User: What is the target, and what is its binding site like?

Target sequence: MNAHKVIIAGWFTVDPSKRDEVVKAHEDLVKRARQTPGCLDLAITADPVDPARINNFEFWQSEEDLQSFRAVANPPKQITPMLRVEMLKHEIDKSGPPF

Starting nanobody (VHH): QVQLVESGGGLVQPGGSLRLSCAASGFTFSDYDMNWVRQPPGKGLEWVSAIDESGSKKYYADSVEGRFTIIRDNDKKMVYLQMTSLKTEDTAVYYCARVVEVEFAYFNNYVEPEGQGTQVTVSS

A model of the two together, with the target as the first chain:
């Protein structure tokens, strides 16, 4: 049983006048994800510098756990679309305390 | 195959009006929300407006609200953008687009231009 952990990390942009509404609309999804088995952490947050930018961070015990949540995530419909997306999946060889 | 063909752009003075058209083919048009996006000179894409499948819900960027109107005709498979009170900052290539779902994320509205766009230039 090989469970290497997965991080999904990056950002996307939306219309800056709608950015905070988009972040707020995902509050329930973030709460549900954090209570899902195999989710080590998940954050969808407004960028403090770029008013159009939303940051995404996900940390999963395994690829299987990630895919299981995505199948039932039921994200909110957003009318203002993503215009730029820069997102990467990282497979984690090692994780531990930063100090 | 999906095609979106924009037209109706041109050169206008500040305060002028234009109506942009988008002809759609190759997909079930009435099943999709439709969007206008624009690309100003030397900048990335900006979202302008959206209209839902039925045409009953319309949405606008703050910068254009009150000046632009999005309209769709599902029988003719057309989307329009009626622009009034044009400003120099409205200068851009305008594209219509439908939504693309993003498989890696919890965000289901990603738009990317599929056509050549139509140039709008607002200059005195």
């Amino acid at each position: 049983m090989n469970a290497h952990k997965v991080i999904i990390a990056g950002w996307f942009t939306v219309d800056p006048s709608k950015r905070d509404e988009v972040v707020k609309a995902h509050e329930d999804l973030v709460k549900r994800a954090r209570q899902t088995p195999g989710c080590l952490d998940l954050a969808i947050t407004a960028d403090p510098v770029d008013p159009a930018r939303i940051n995404n961070f996900e940390f999963w015990q395994s690829e299987e756990d990630l895919q299981s949540f995505r199948a039932v995530a039921n994200p909110p419909k957003q009318i203002t679309p993503m215009l730029r997306v820069e997102m990467l999946k990282h497979e984690i060889d090692k994780s531990g305390p930063p100090f | 195959q999906v095609q979106l063909v924009e037209s109706g752009g041109g050169l206008v003075q500040p305060g002028g009006s234009l109506r942009l058209s988008c002809a759609a083919s190759g997909f079930t048009f009435s099943d999709y929300d439709m969007n206008w996006v624009r690309q100003p000179p030397g900048k990335g894409l900006e979202w302008v407006s959206a209209i839902d499948e039925s045409g009953s819900k319309k949405y606008y960027a703050d910068s254009v609200e009150g000046r632009f109107t999005i309209i769709r005709d599902n029988d003719k498979k057309m989307v329009y953008l009626q622009m009034t009170s044009l400003k120099t900052e409205d200068t851009a290539v305008y594209y219509c687009a439908r939504v693309v779902e993003v498989e890696f994320a919890y965000f289901n509205n990603y738009v990317e231009p599929e056509g050549q766009g139509t140039q709008v230039t607002v200059s005195s």

Model: The target is a bacterial antibiotic biosynthesis monooxygenase. Its site combines helix residues such as H26, L29 and R70, strand residues such as F12, N56, E58 and M82 to V85, and loop residues such as Q78.

Every structure here is predicted, and each binding outcome comes from scoring those modelled interfaces, not from measurement. Numbering is sequential along each chain, with no antibody scheme. Each step modifies the best nanobody so far, called the parent.

User: What happens with the substitutions N109L and V111Y?

Model: The starting nanobody cannot be placed reliably on the target, so neither old residue has assignable contacts. The pair scores below the parent and is dropped. Its placement is also uncertain, leaving no structural explanation.

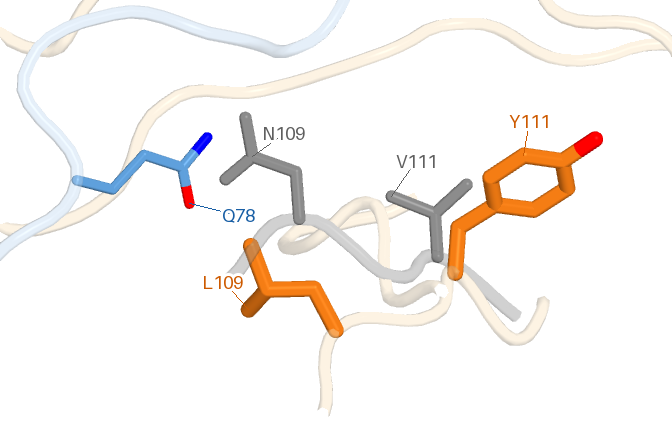
N109L and V111Y near target Q78, with the old binder overlaid on the new pose, old side chains gray, new ones orange and target residues blue. These views use one predicted model apiece and draw its polar contacts as dashes; the description keeps to bonds found in a majority of the models.

User: How about D33M with Y106W?

Model: The partners of binder D33 and Y106 are likewise unknown. The calculation disfavors this step, and no dependable arrangement emerges, so the parent stays.

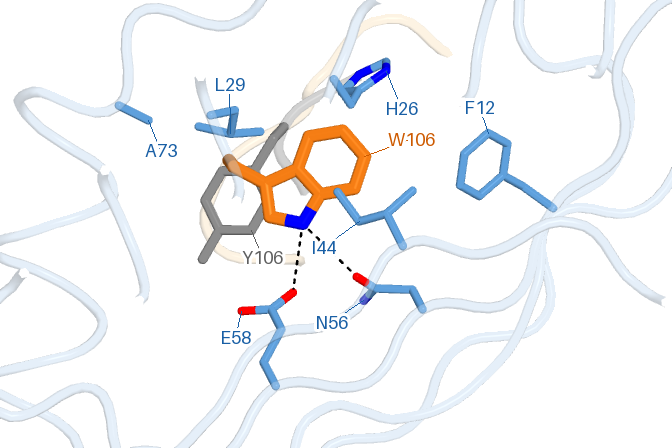
Y106W among target residues including H26, L29 and E58.

User: And F104Y with Y106P?

Model: Neither original ring has a defined place on the target. Predicted affinity is lower, again without a trustworthy model to explain why. The starting design remains the parent.

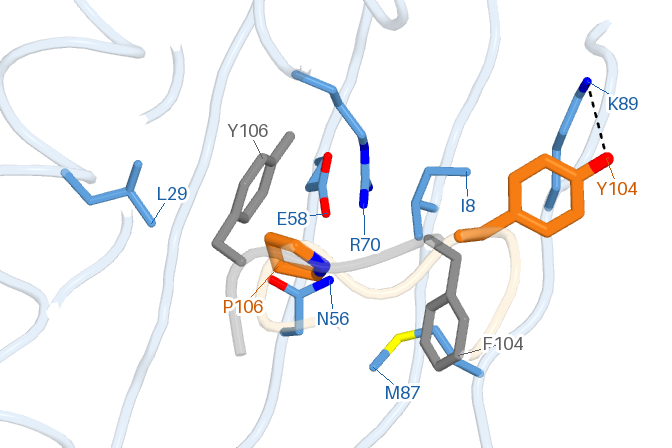
F104Y and Y106P near target L29, N56, R70 and M87.

User: What do A105F and V111A do?

Model: They enlarge one side chain and trim another, both without established contacts. The result scores far above the parent and replaces it. There is now a credible complex: binder F105 rests against target F12, N56 and M87, while binder A111 touches target P81 and makes a backbone-to-backbone hydrogen bond with M82. The ring may supply a hydrophobic anchor while alanine lets the backbones approach, but their contributions cannot be separated.

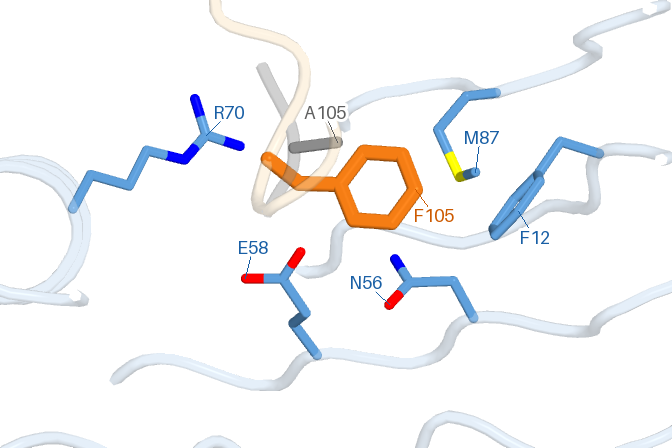
A105F beside target F12, N56 and M87.

User: What about F105Y?

Model: This adds a hydroxyl to the ring touching target F12, N56 and M87. Predicted affinity is essentially unchanged, and the parent keeps phenylalanine. Tyrosine retains target M87 but exchanges F12 and N56 for V85, perhaps a roughly even trade.

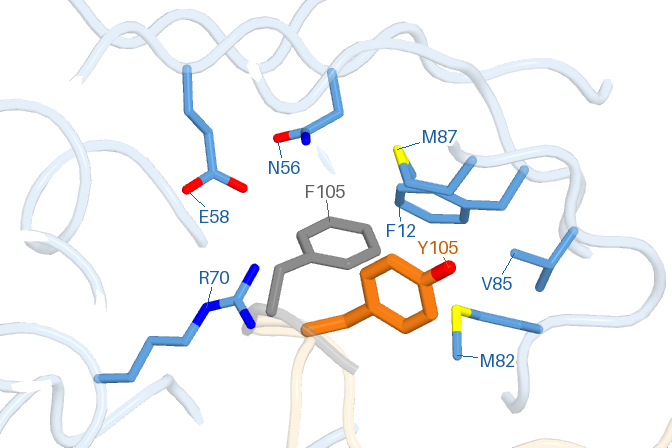
F105Y with target F12, N56, V85 and M87.

User: How do Y110M and A111V fare?

Model: Binder Y110 lies along target M82, R84 and V85, and binder A111 engages P81 and M82. The pair is predicted to destabilize the complex and is discarded. Methionine misses target R84, while valine keeps the backbone bond and adds L83. Binder W47 replaces binder L45 against target L83 and loses its hydrogen bond to target D15, so the cost may extend beyond the substituted positions.

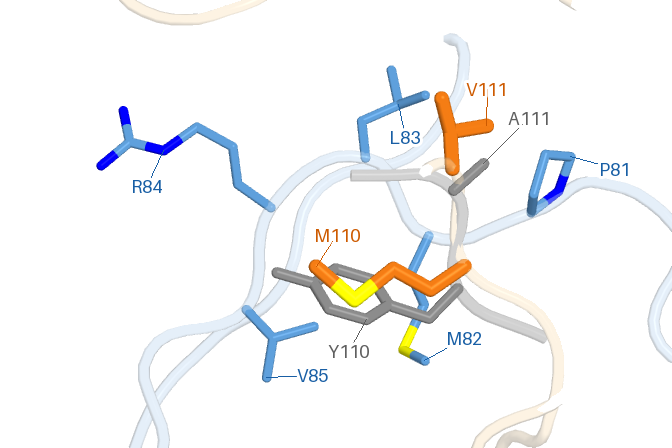
Y110M and A111V along target P81 to V85.

User: What about Y106M alone?

Model: Binder Y106 touches target L29, L42, E58, F69, R70 and A73, with a hydrogen bond to E58 and a backbone-mediated one to H26. Methionine is expected to reduce affinity, so tyrosine stays. Both bonds disappear, as do the R70 and A73 contacts, and binder F107 leaves target V22. A slender, flexible chain probably cannot reproduce the ring's coverage and polar bonding.

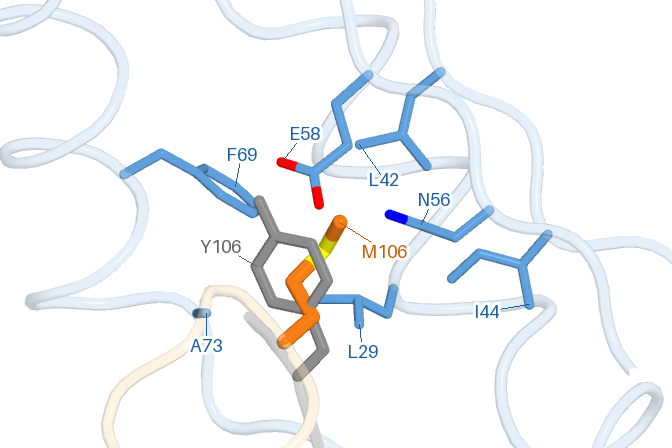
Y106M among target L29, L42, E58 and F69.

User: And Y106W together with Y110L?

Model: The first tyrosine sits among the target helices and E58, the second against target M82, R84 and V85. Predicted affinity is much higher, making this the new parent. Binder W106 contacts target L29, E58, F69, R70, A73 and P75, and binder L110 covers M82 through V85, now including L83. Binder V37 and E112 also reach target L83 and R84, respectively. A better fit along the strand may complement the broad indole ring, though neither substitution is isolated.

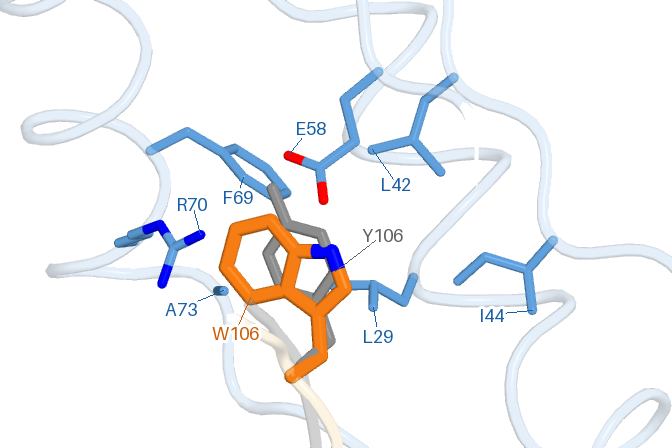
Y106W with target L29, E58, F69, R70 and A73.

User: What comes of W106I and L110F?

Model: They replace the tryptophan against the target helices and the leucine along target M82 to V85. The calculation strongly disfavors them, and the parent stands. Isoleucine reaches only target L29, phenylalanine keeps only M82 and V85, and binder F105 loses target F12 and N56. Thinner packing across both patches is the likely cause.

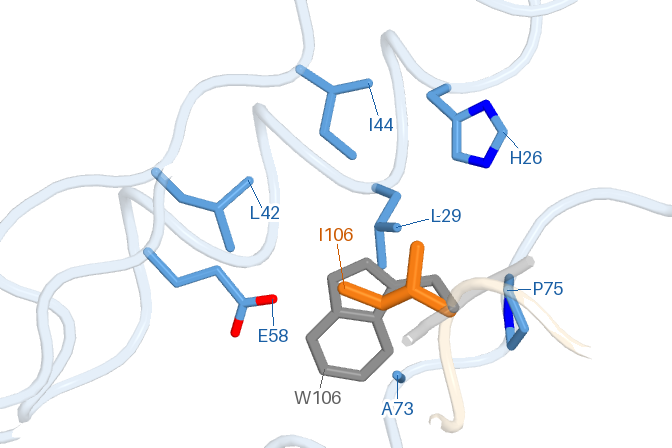
W106I near target L29, E58, A73 and P75.

User: What about W106P with N109K?

Model: Binder W106 spans the patch around target L29, F69 and R70; binder N109 touches target Q78 and has backbone hydrogen bonds with Q78 and M82. The variant scores about level with the parent and is not adopted. Lysine preserves asparagine's interactions, and proline meets target H26, L29 and I44. Binder F105 moves from target F12, N56 and M87 to L29, R70 and A73, possibly compensating for the missing tryptophan.

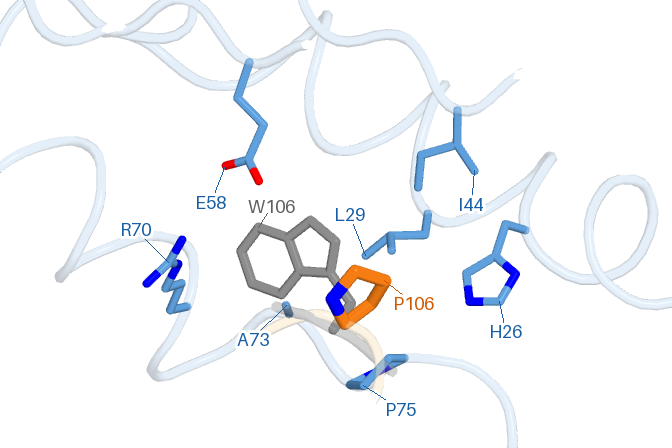
W106P beside target H26, L29, I44 and R70.

User: How does F107D fare?

Model: Binder F107 leans against target H26, Q78 and M82. Aspartate is predicted to stabilize the complex and is carried forward. It keeps the Q78 contact and hydrogen-bonds to H26, while binder W106 gains target W60. Histidine can donate a hydrogen bond to a carboxylate, which may suit this polar spot better than a bulky hydrophobic ring.

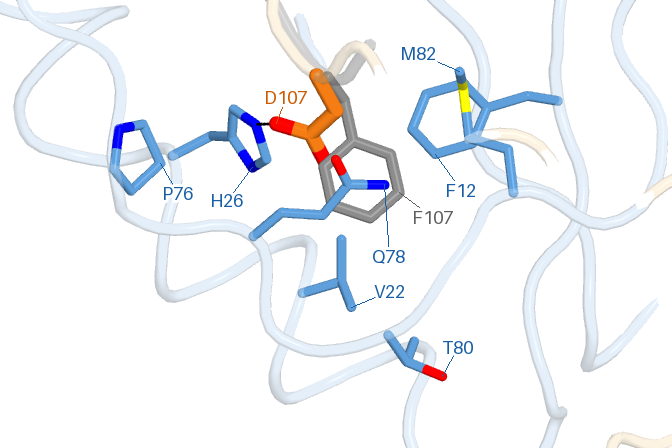
F107D near target H26, Q78 and M82.

User: And W106M with N109P?

Model: Binder W106 now touches target L29, W60, F69, R70 and A73 and hydrogen-bonds to E58; binder N109 still bonds with Q78 and M82. This step scores far below the parent and is rejected. The nanobody can no longer be positioned reliably. Proline lacks a backbone NH and could disrupt the pairing, but losing the indole may also matter.

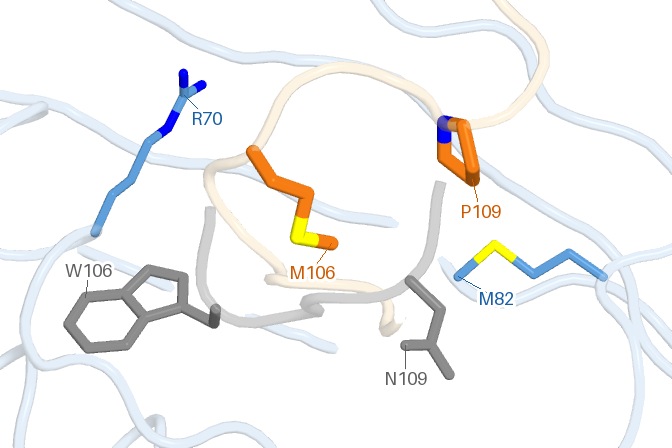
W106M and N109P near target R70 and M82, with the old binder overlaid on the new pose.

User: What do L110Y and E112Y do?

Model: Binder L110 covers target M82 to V85, and binder E112 now touches L83. Predicted affinity is lower, so both original residues remain. Binder Y110 keeps leucine's partners, but Y112 shifts to target R84, and binder V37 loses target L83. Poorer coverage of that hydrophobic side chain may be responsible.

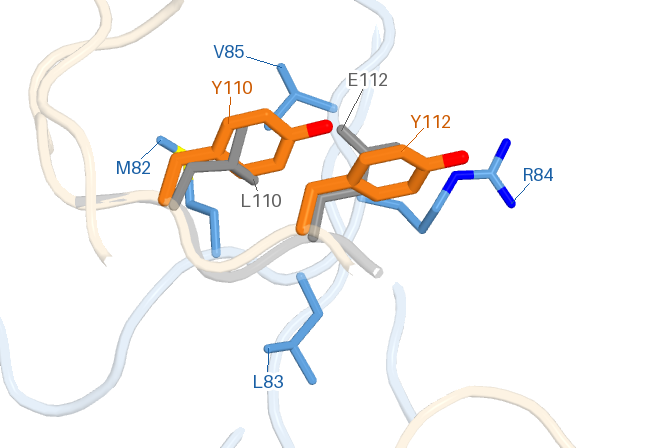
L110Y and E112Y along target M82 to V85.

User: What about F105M and E112D?

Model: In this parent, binder F105 nestles among target F12, H26, I44, N56, M82 and M87, with a backbone hydrogen bond to R70; binder E112 meets L83. The pair is expected to reduce affinity sharply and is set aside. No reliable complex remains. Removing a well-enclosed ring is a plausible cause, though the shorter acid could contribute.

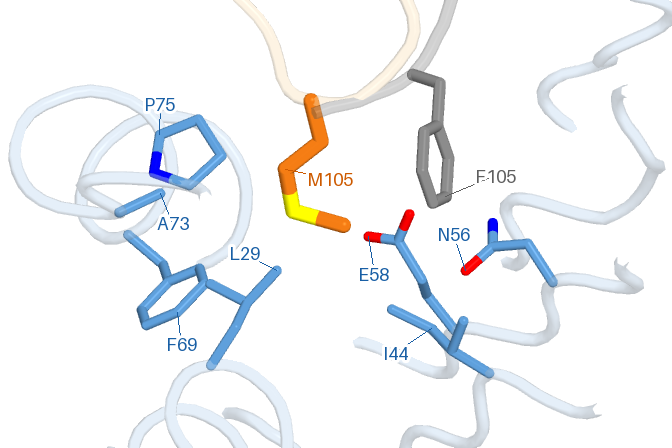
F105M near target L29, I44, N56 and F69.

User: How about N108Q with N109K?

Model: Both binder asparagines have backbone hydrogen bonds with target Q78, and N109 also pairs with target M82. The calculation heavily disfavors the change, leaving the parent in place. The binding geometry becomes uncertain; perhaps longer side chains disturb the loop shape supporting those bonds.

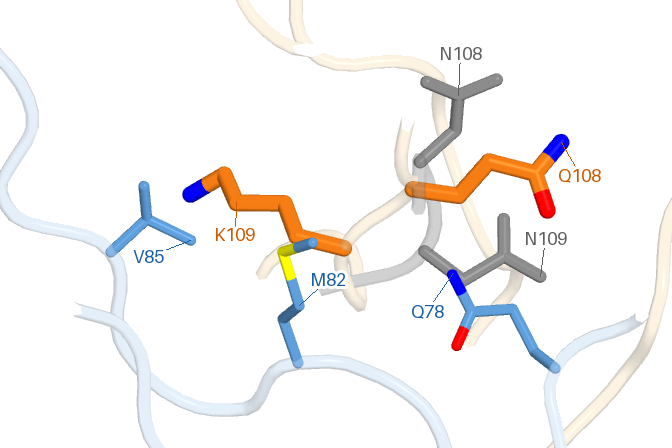
N108Q and N109K near target Q78, M82 and V85.

User: What does F105Y do in the current parent?

Model: The phenylalanine occupies the largely hydrophobic pocket around target F12, I44 and M87. This time tyrosine scores below the parent and is not kept. It gains a hydrogen bond to target N56 but loses H26, I44, M82 and the R70 bond, while binder L110 loses target R84. The ring is more extensively engaged here than in the earlier parent, which may make a hydroxyl harder to accommodate.

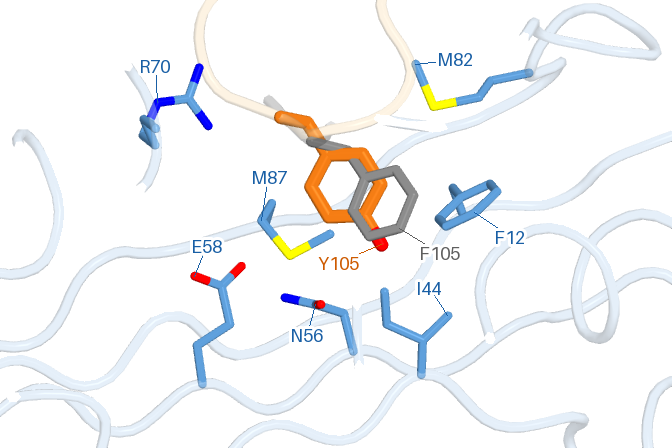
F105Y among target F12, I44, N56 and M87.

User: And N109K by itself?

Model: Binder N109 touches target Q78 and has backbone bonds with Q78 and M82. Predicted affinity is far lower, so asparagine stays. With no dependable placement, contacts cannot explain the drop. Lysine alone could account for the result with N108Q, yet it is tolerated alongside W106P in an earlier parent, suggesting that its effect depends on the surrounding loop.

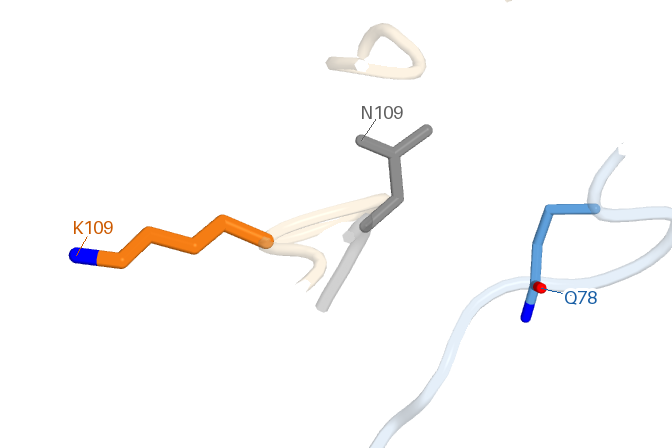
N109K beside target Q78.

User: Which design is best overall?

Model: The nanobody carrying A105F, Y106W, F107D, Y110L and V111A scores far above the start and has a confidently modelled interface.

Final sequence: QVQLVESGGGLVQPGGSLRLSCAASGFTFSDYDMNWVRQPPGKGLEWVSAIDESGSKKYYADSVEGRFTIIRDNDKKMVYLQMTSLKTEDTAVYYCARVVEVEFFWDNNLAEPEGQGTQVTVSS

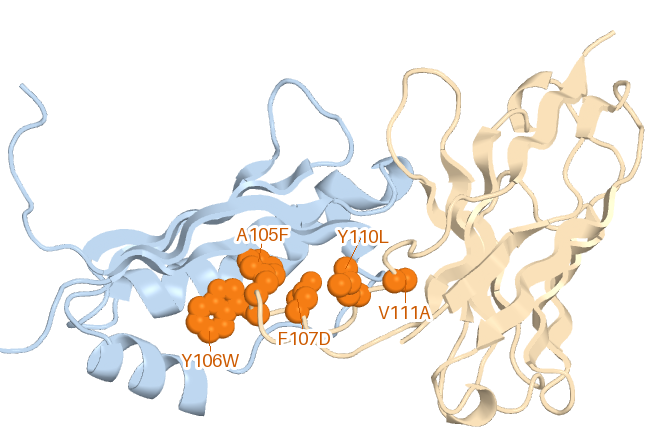
The final complex, with the target pale blue, the binder pale orange and side chains differing from the start as orange spheres.

User: What does this target want from a binder?

Model: The predictions favor an interface carried by binder positions 104 to 112. Phenylalanine at 105 fills the pocket around target F12 and M87, tryptophan at 106 covers the helices and bonds to target E58, and aspartate at 107 pairs with target H26. Asparagines at 108 and 109 support backbone bonds, while leucine at 110, alanine at 111 and glutamate at 112 follow target P81 to V85. Binder framework residues V37 and L45 help cover target L83. Of the retained substitutions, only F107D is introduced alone.

In this setting, the predictions argue against a hydroxyl at 105 and lysine at 109. With less certainty, because the changes come in pairs, they also discourage methionine at 105, methionine or isoleucine in place of W106, proline at 109, and aromatic rings at 110 and 112.